# Side-chain swaps in an antibody Fv against a DUF6881 protein

The surface covered on the target, a DUF6881 domain-containing protein from Archangiaceae, consisted mostly of loops, with contributions from strands and a helix. The antibody's heavy chain lay over a patch of aromatic and aliphatic side chains, while its light chain met acidic residues and exposed loop backbone.

Target sequence: MRYSAVRWLHPGQDFPVLLLSEHDDAGWEQRKVDVYRDGRVGFADAQEAHETQLACVRIPGLDDVAKEMAFDPTVLTREEFEHHWARRKSGGTDYWKSVLRSHGRTPGP

Starting Fv: VH: QVQLQQWGAGLLKPSETLSLTCAVYGGSFHLHLWSWIRQPPGKGLEWIGEILYDGDAYYNPSLKSRVTMSVDTSKNQFSLKVSSVTAADTAVYFCARRYIFQTFLDVWGKGTTVTVSS VL: QSVLTQPPSASGTPGQRVSISCSGSSSFIGVKNVWWYQQLPGTAPKLLIFHKRTRPSGVPDRFSGSKSGTSASLAISGLRSEDEADYYCAAFDRDNREYVFGTGTKVTVL

Predicted complex (target, then binder):
Amino acid sequence: MRYSAVRWLHPGQDFPVLLLSEHDDAGWEQRKVDVYRDGRVGFADAQEAHETQLACVRIPGLDDVAKEMAFDPTVLTREEFEHHWARRKSGGTDYWKSVLRSHGRTPGP
Amino acid sequence: QVQLQQWGAGLLKPSETLSLTCAVYGGSFHLHLWSWIRQPPGKGLEWIGEILYDGDAYYNPSLKSRVTMSVDTSKNQFSLKVSSVTAADTAVYFCARRYIFQTFLDVWGKGTTVTVSS
Amino acid sequence: QSVLTQPPSASGTPGQRVSISCSGSSSFIGVKNVWWYQQLPGTAPKLLIFHKRTRPSGVPDRFSGSKSGTSASLAISGLRSEDEADYYCAAFDRDNREYVFGTGTKVTVL
């Protein structure tokens, strides 16, 4: 299992700005939390999809994702991902905005 | 703004191979899936398939035996070939894109009309 | 395989509300997100609603989406003549790895 936080660097409101993901060793997304600029979240696993959907292709390794200027990936521990996943329904916008702030200072290329 | 520009032969005879190309301007080719969709006259949209930026392709099962897609990353282009065309392949063909992290098509080309003569 | 069924047509006068349904099998659409595309005459489809009810920037708020069980709905409130178009729902069939477009609905403004 691989765990990642991918910042999506764009000026708009329509897409998430932080992608929290669990992937298997073959690159298939198993769980995700998509965080929007205003602190709304989408989440998905094999049983449910709320305001997002599991990826329908294998996701490449973080080094390949980092080649695109619009994306800034970092590795998560399983414990960090589980902490966020547990709050996918019960976390408020304040919690998720604080998560964005903790990931918000990453040097761009 | 990301724009998709598409071109290719618009008039074919039965049994020929349809070949269309789509080029990407104002945006990245990396980390996207590139799709072809067609629409016969007066009918609905039919997904033909999509190709990953690295060349892995996925096809509509009903068309898979006749369809090939390819990418040319050096030109930010992707292409569609449909072999052994018949009148049933007459349609407007659209290219479109999505991020690998999303499932919806967010940018579409303007379409290319392909007519297969009788 | 998976099919998304829409009414072939819907109509209204300017200012009215028009609703378009999109339905499929319980095994396909029950937990899936649904998108909506608008296709103005002679043009390519344009993304109108994604993730059931989210509007991209630039889409008027008189367009709204919803989903309940195996049915999704697009509503157009305050109907305008420029809303005369074909509308398609869509979803991704993860089991069969394919996009499924709805049968399409032609909206006419009377």
């Amino acid at each position: 299992m691989r765990y990642s936080a991918v910042r999506w660097l764009h000026p708009g409101q329509d897409f998430p700005v932080l992608l929290l993901s669990e992937h298997d060793d073959a690159g298939w997304e198993q769980r995700k939390v998509d965080v929007y600029r205003d602190g709304r979240v989408g989440f998905a696993d094999a049983q449910e999809a709320h305001e997002t959907q599991l990826a329908c292709v294998r996701i490449p390794g973080l080094d390949d994702v980092a080649k695109e200027m619009a994306f800034d990936p970092t590795v998560l521990t399983r414990e960090e991902f589980e902490h966020h996943w547990a709050r996918r329904k019960s976390g408020g916008t304040d919690y998720w905005k604080s998560v964005l702030r903790s990931h918000g200072r990453t040097p761009g290329p | 703004q990301v724009q998709l520009q598409q071109w290719g032969a618009g008039l074919l005879k039965p049994s020929e191979t349809l070949s269309l190309t789509c080029a990407v301007y104002g945006g990245s080719f990396h980390l996207h899936l590139w799709s072809w969709i067609r629409q016969p006259p007066g009918k609905g949209l039919e997904w033909i398939g999509e190709i990953l930026y690295d060349g892995d392709a996925y096809y509509n099962p009903s068309l898979k035996s006749r369809v090939t897609m390819s990418v040319d990353t050096s030109k930010n282009q992707f292409s569609l070939k449909v072999s052994s065309v018949t009148a049933a392949d007459t349609a407007v063909y659209f290219c479109a894109r999505r991020y690998i992290f999303q499932t919806f098509l967010d940018v579409w080309g303007k379409g290319t009309t392909v007519t297969v003569s009788s | 395989q998976s099919v998304l069924t829409q009414p072939p047509s819907a109509s209204g006068t300017p200012g009215q509300r028009v609703s378009i349904s999109c339905s499929g099998s319980s095994s396909f659409i029950g937990v899936k997100n649904v998108w909506w595309y608008q296709q103005l005459p002679g043009t390519a489809p344009k993304l109108l609603i994604f993730h059931k009810r989210t509007r991209p920037s630039g889409v008027p708020d008189r367009f709204s989406g919803s989903k309940s069980g195996t049915s999704a709905s697009l509503a157009i409130s305050g109907l305008r003549s420029e809303d005369e178009a074909d509308y398609y729902c869509a979803a991704f069939d993860r089991d069969n790895r394919e996009y499924v477009f709805g049968t399409g609905t032609k909206v006419t403004v009377l």

Every structure and binding effect described here was computed rather than measured. Residues are numbered sequentially along each chain, not by an antibody scheme; those marked heavy or light belong to the binder. Each variant was built on the current lead, initially the starting Fv, and its swaps were kept only where stated.

## Valine in place of heavy Ile100, histidine in place of light Phe92

One would expect this variant to bind about as tightly as the starting Fv. The shorter valine still reached target Val57 and Ile59 but not Pro60, while histidine took over the phenylalanine's contact with target Cys56.

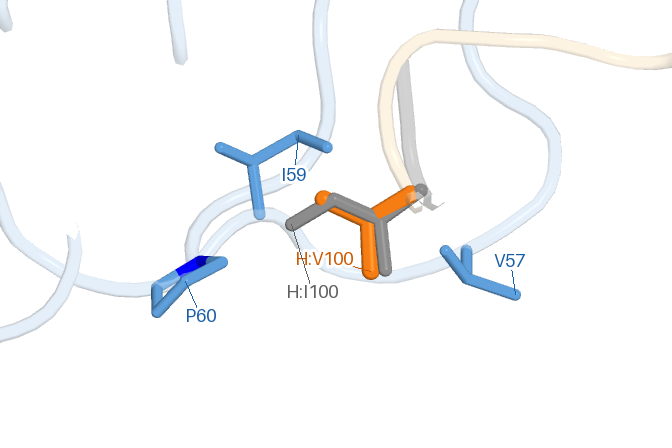
Valine (orange) in place of heavy Ile100 (gray), with target Val57, Ile59 and Pro60 (blue). Only one of the repeated predictions is pictured each time, with dashes for its possible hydrogen bonds; a bond that most other predictions lack is treated as absent in the text.

## Tyrosine in place of light His51, arginine in place of light Thr54

By the model's reckoning, this variant was a stronger binder, and it became the current lead. Tyrosine stayed against target Glu51 and Thr52 but lost histidine's hydrogen bond to the backbone. Where threonine had only grazed target Glu51, arginine formed a salt bridge and also rested on target Tyr36. These gains may have outweighed its proximity to the like-charged target Arg40, although neither swap was tested alone.

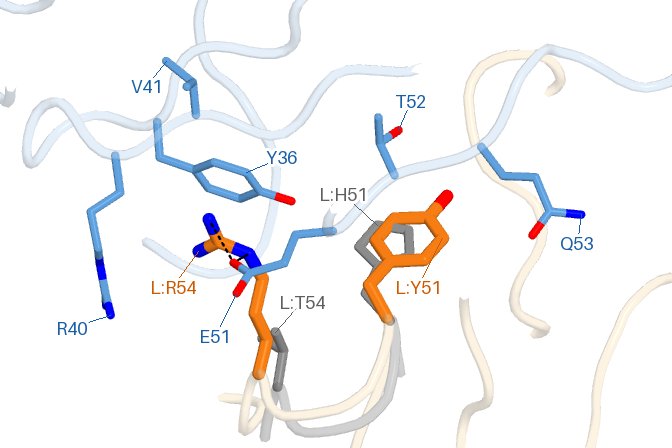
Tyrosine and arginine in place of light His51 and Thr54, with target Tyr36, Arg40, Glu51 and Thr52.

## Isoleucine in place of light Tyr51, phenylalanine in place of light Arg97

In predicted binding, this pair was a large step backward from the current lead. Isoleucine retained contact with target Glu51 but not Thr52. Phenylalanine met target Trp28 and Val57, giving up arginine's hydrogen bond to the target Cys56 backbone. Either position may have needed a polar group.

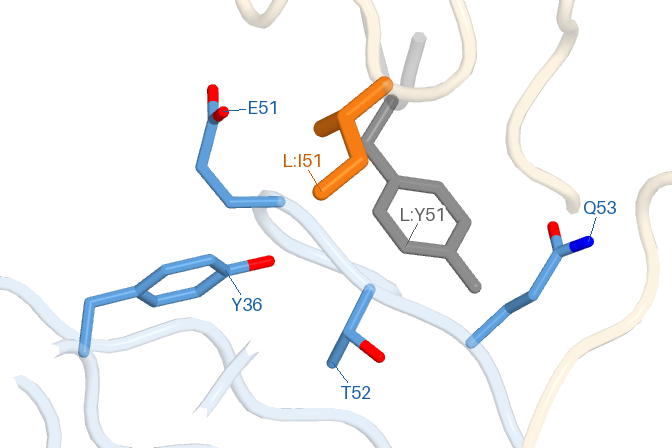
Isoleucine in place of light Tyr51, with target Glu51 and Thr52.

## Histidines in place of light Phe50 and Tyr51

This variant would be expected to bind about as well as the current lead. At light position 50, packing against target Asp14 gave way to a hydrogen bond with its backbone. The restored light His51 touched target Glu51 and Thr52 as tyrosine had, suggesting that tyrosine was not essential.

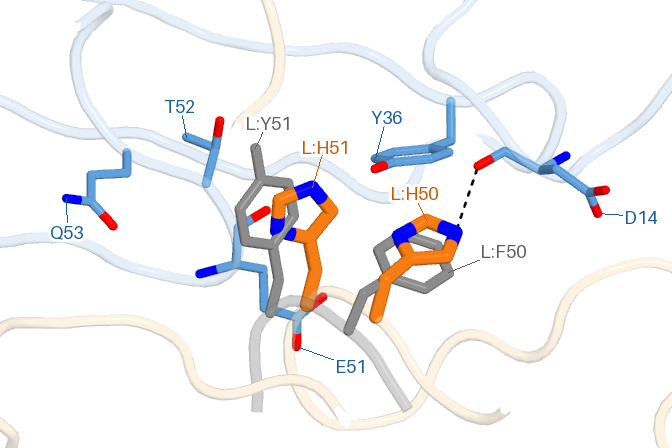
Histidines in place of light Phe50 and Tyr51, with target Asp14, Glu51 and Thr52.

## Phenylalanine in place of heavy Leu52, valine in place of light Arg94

The model judged this variant a weaker binder than the current lead. Phenylalanine settled against target Val57, which leucine had scarcely reached, but valine lost arginine's hold on target Leu54 and found no lasting partner. It was probably too short to span the gap.

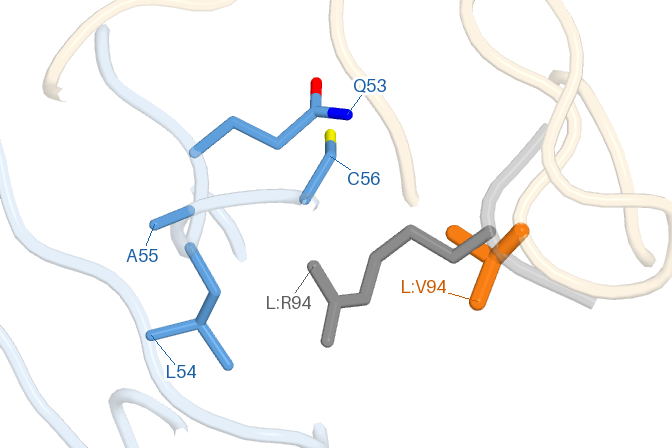
Valine in place of light Arg94, with target Leu54 and Ala55.

## Isoleucine in place of heavy Tyr58, alanine in place of heavy Tyr99

For computed binding, these swaps were a severe setback. Heavy Tyr99 had lain against target Trp8, Phe15 and Phe71, whereas alanine merely brushed Trp8. Isoleucine lost the other tyrosine's contact with target Val57. Removing both rings presumably left hydrophobic surface uncovered.

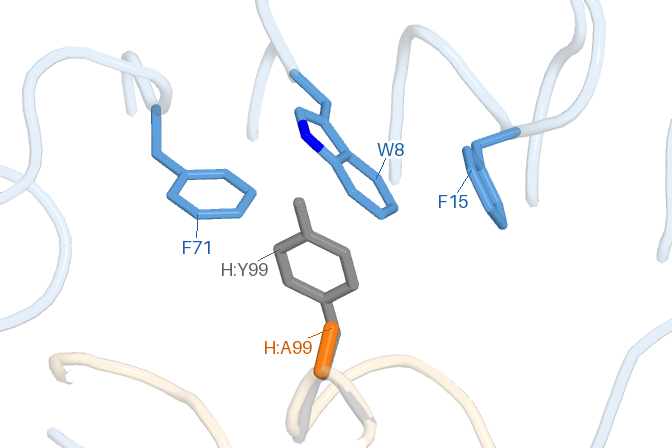
Alanine in place of heavy Tyr99, with target Trp8, Phe15 and Phe71.

## Isoleucines in place of heavy Leu31 and Asp106

One would expect weaker binding from this variant than from the current lead. Heavy Ile31 kept leucine's contacts with target Glu68 and Phe71 but lost Val65, and neighbouring heavy His30 lost a hydrogen bond to target Asp64. Branching nearer the backbone may have fitted this helical region poorly. Heavy Ile106 touched target Phe15 as aspartate had, though heavy Tyr99 and Gln102 no longer did.

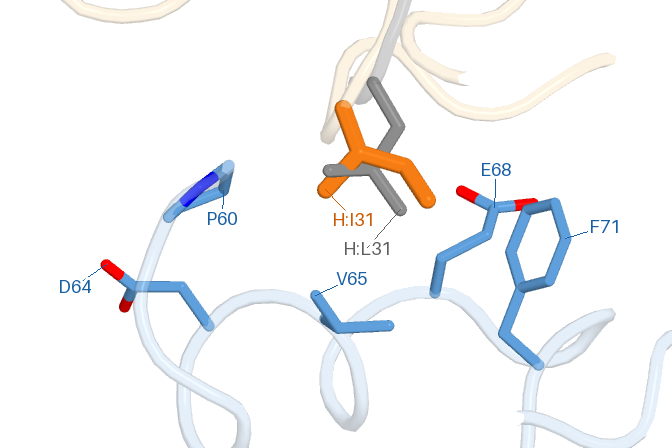
Isoleucine in place of heavy Leu31, with target Asp64, Val65, Glu68 and Phe71.

## Aspartate in place of light Tyr51, leucine in place of light Arg55

As modelled, this variant was a poorer binder than the current lead. The contacts did not explain why: aspartate still met target Glu51 and Thr52, and leucine, like arginine, only skimmed target Asp14. Adding negative charge and removing positive charge beside acidic residues was a plausible cause.

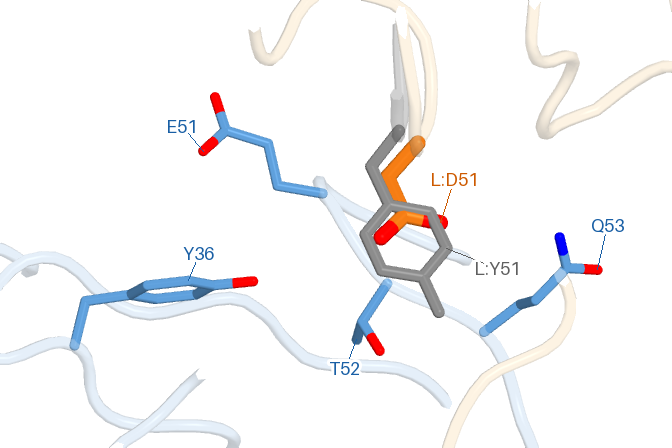
Aspartate in place of light Tyr51, with target Glu51 and Thr52.

## Valine in place of heavy Ile100 and histidine in place of light Phe92, revisited

On a lead now carrying light Tyr51 and Arg54, this pair was a step backward in predicted binding. Valine again lost target Pro60, and histidine kept target Cys56 while adding a backbone hydrogen bond to Gln53. This time heavy Tyr99, Gln102 and Asp106 also parted from target Phe15, which might account for the different outcome.

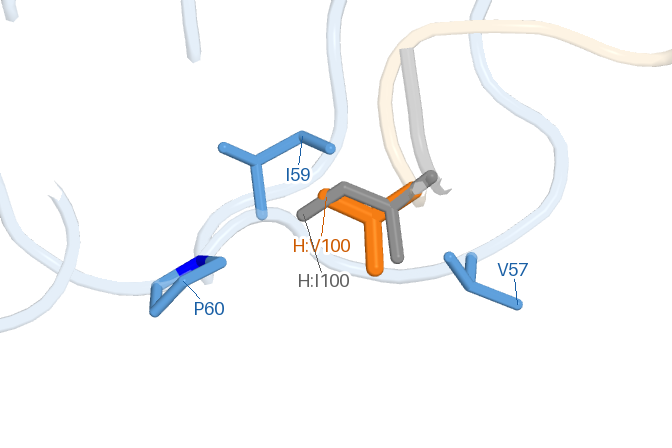
Valine in place of heavy Ile100, with target Val57, Ile59 and Pro60.

## Asparagine in place of light Tyr51, valine in place of light Pro56

The expected affinity of this variant roughly matched the current lead's. Asparagine preserved tyrosine's contacts and added hydrogen bonds to target Tyr36 and the Glu51 backbone, perhaps only repaying the cost of shedding water. Valine, like proline, hardly reached target Asp14.

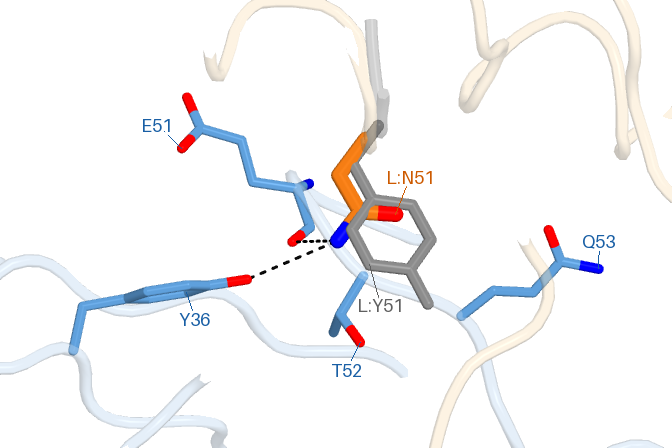
Asparagine in place of light Tyr51, with target Tyr36, Glu51 and Thr52.

## Tyrosine in place of heavy Leu33, valine in place of light Asn33

By the model's estimate, this variant bound far more weakly than the current lead. Tyrosine kept leucine's contact with target Val57, but heavy Tyr58 lost its own, possibly through crowding. Valine touched target Gln53 but could not reproduce asparagine's hydrogen bond to the target Thr52 backbone.

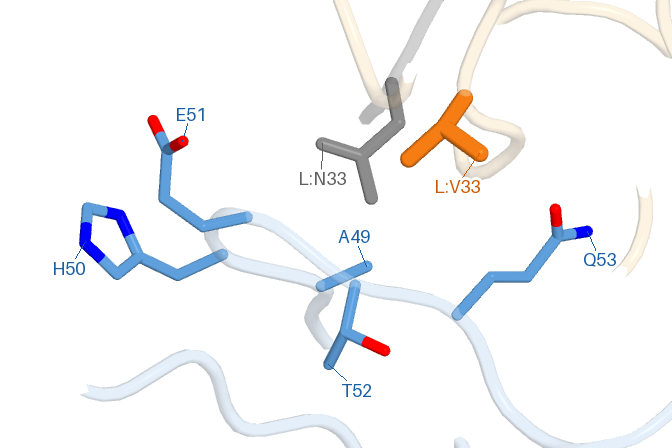
Valine in place of light Asn33, with target Thr52 and Gln53.

## Tryptophan in place of heavy Leu33, leucine in place of light Arg94

In terms of modelled binding, these swaps brought a large loss. Tryptophan remained on target Val57 while heavy Ile100 lost that contact, again suggesting too little room for a ring. Light Leu94 gave up arginine's packing against target Leu54 and only grazed Gln53.

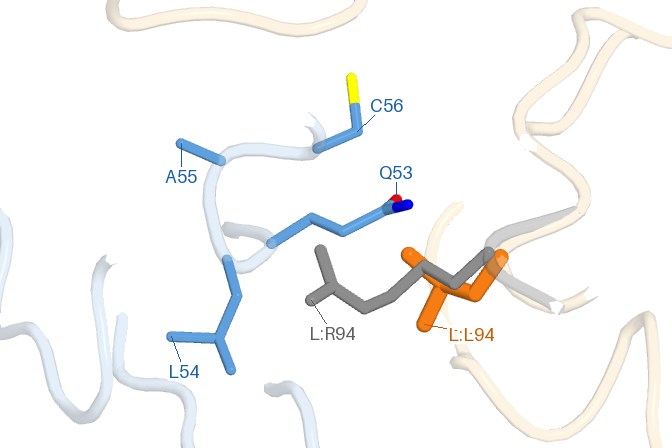
Leucine in place of light Arg94, with target Gln53 and Leu54.

## Tryptophan in place of heavy Phe101, methionine in place of light Asn33

One would expect this variant to bind more tightly than the current lead, and both swaps were carried forward. Tryptophan retained phenylalanine's contacts with target Leu19, Ile59, Val65 and Phe71, and its backbone hydrogen bond to target Lys32; the larger ring may have filled this hydrophobic site more fully. Methionine exchanged asparagine's bond to target Thr52 for packing against Ala49 and Gln53, with a hydrogen bond from its own backbone to Gln53. The two contributions could not be separated.

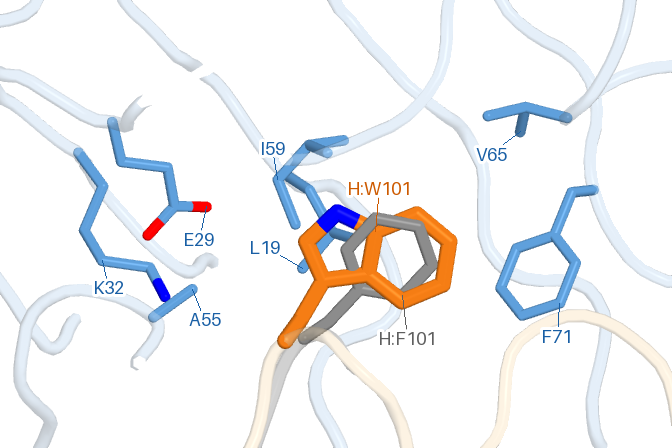
Tryptophan in place of heavy Phe101, with target Leu19, Lys32, Ile59, Val65 and Phe71.

## Valine in place of heavy Leu33, tyrosine in place of heavy Phe104

The model rated this variant about as good a binder as the new lead. Valine still reached target Val57, although heavy Tyr58 no longer did. Tyrosine lay against target Phe15 as phenylalanine had, its hydroxyl finding no partner on the target.

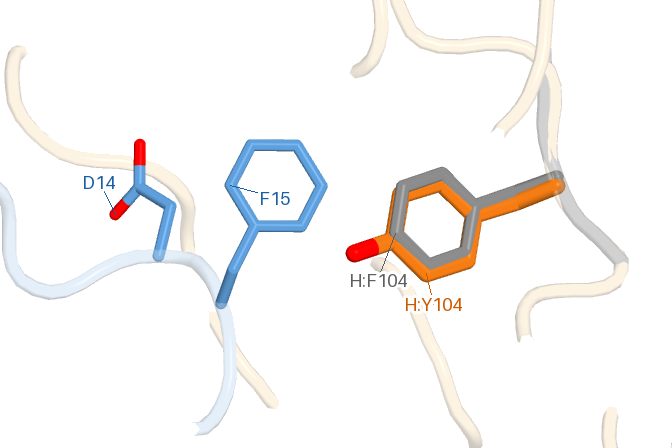
Tyrosine in place of heavy Phe104, with target Asp14 and Phe15.

## Asparagine in place of heavy Asp54, phenylalanine in place of heavy Gln102

In predicted binding, this pair was neither a clear gain nor a loss. Heavy position 54 made no persistent target contact before or after. Phenylalanine met target Trp8 and Pro16 instead of glutamine's partner, Phe15, from which heavy Tyr99 and Asp106 also withdrew. New packing apparently just replaced old.

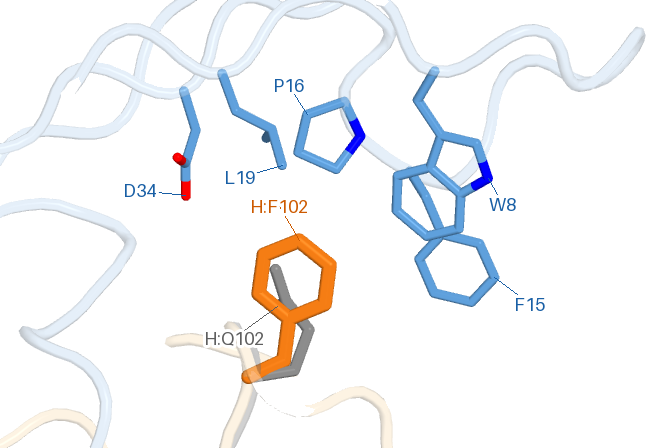
Phenylalanine in place of heavy Gln102, with target Trp8, Phe15 and Pro16.

## The final design and the target's preferences

The best design combined heavy Trp101 with light Met33, Tyr51 and Arg54. Its interface was modelled with confidence, and it was predicted to bind far better than the starting Fv.

Final Fv: VH: QVQLQQWGAGLLKPSETLSLTCAVYGGSFHLHLWSWIRQPPGKGLEWIGEILYDGDAYYNPSLKSRVTMSVDTSKNQFSLKVSSVTAADTAVYFCARRYIWQTFLDVWGKGTTVTVSS VL: QSVLTQPPSASGTPGQRVSISCSGSSSFIGVKMVWWYQQLPGTAPKLLIFYKRRRPSGVPDRFSGSKSGTSASLAISGLRSEDEADYYCAAFDRDNREYVFGTGTKVTVL

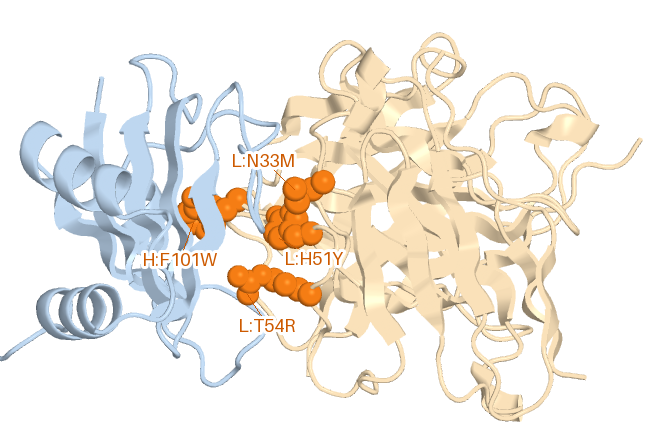
The final complex, with the target pale blue, the binder pale orange and the swapped side chains as orange spheres.

Because swaps came in pairs, preferences at single positions remain inferences. On the heavy chain, the predictions favored large aromatics over the hydrophobic patch: Tyr99 against target Trp8, Phe15 and Phe71, and Trp101 against target Leu19, Ile59, Val65 and Phe71. Heavy Leu31, Tyr58 and Ile100 supported them, with a modest aliphatic residue at heavy position 33.

On the light chain, they favored long side chains: Arg54 pairing with target Glu51, Met33 lying along target Ala49 and Gln53, and Arg94 and Arg97 bonding to the target backbone from Leu54 to Cys56. Light position 51 accepted tyrosine, histidine or asparagine.

The predictions argued against stripping the rings from heavy positions 58 and 99, adding one at heavy position 33, replacing light Arg94 or Arg97 with hydrophobic residues, and placing isoleucine or aspartate at light position 51.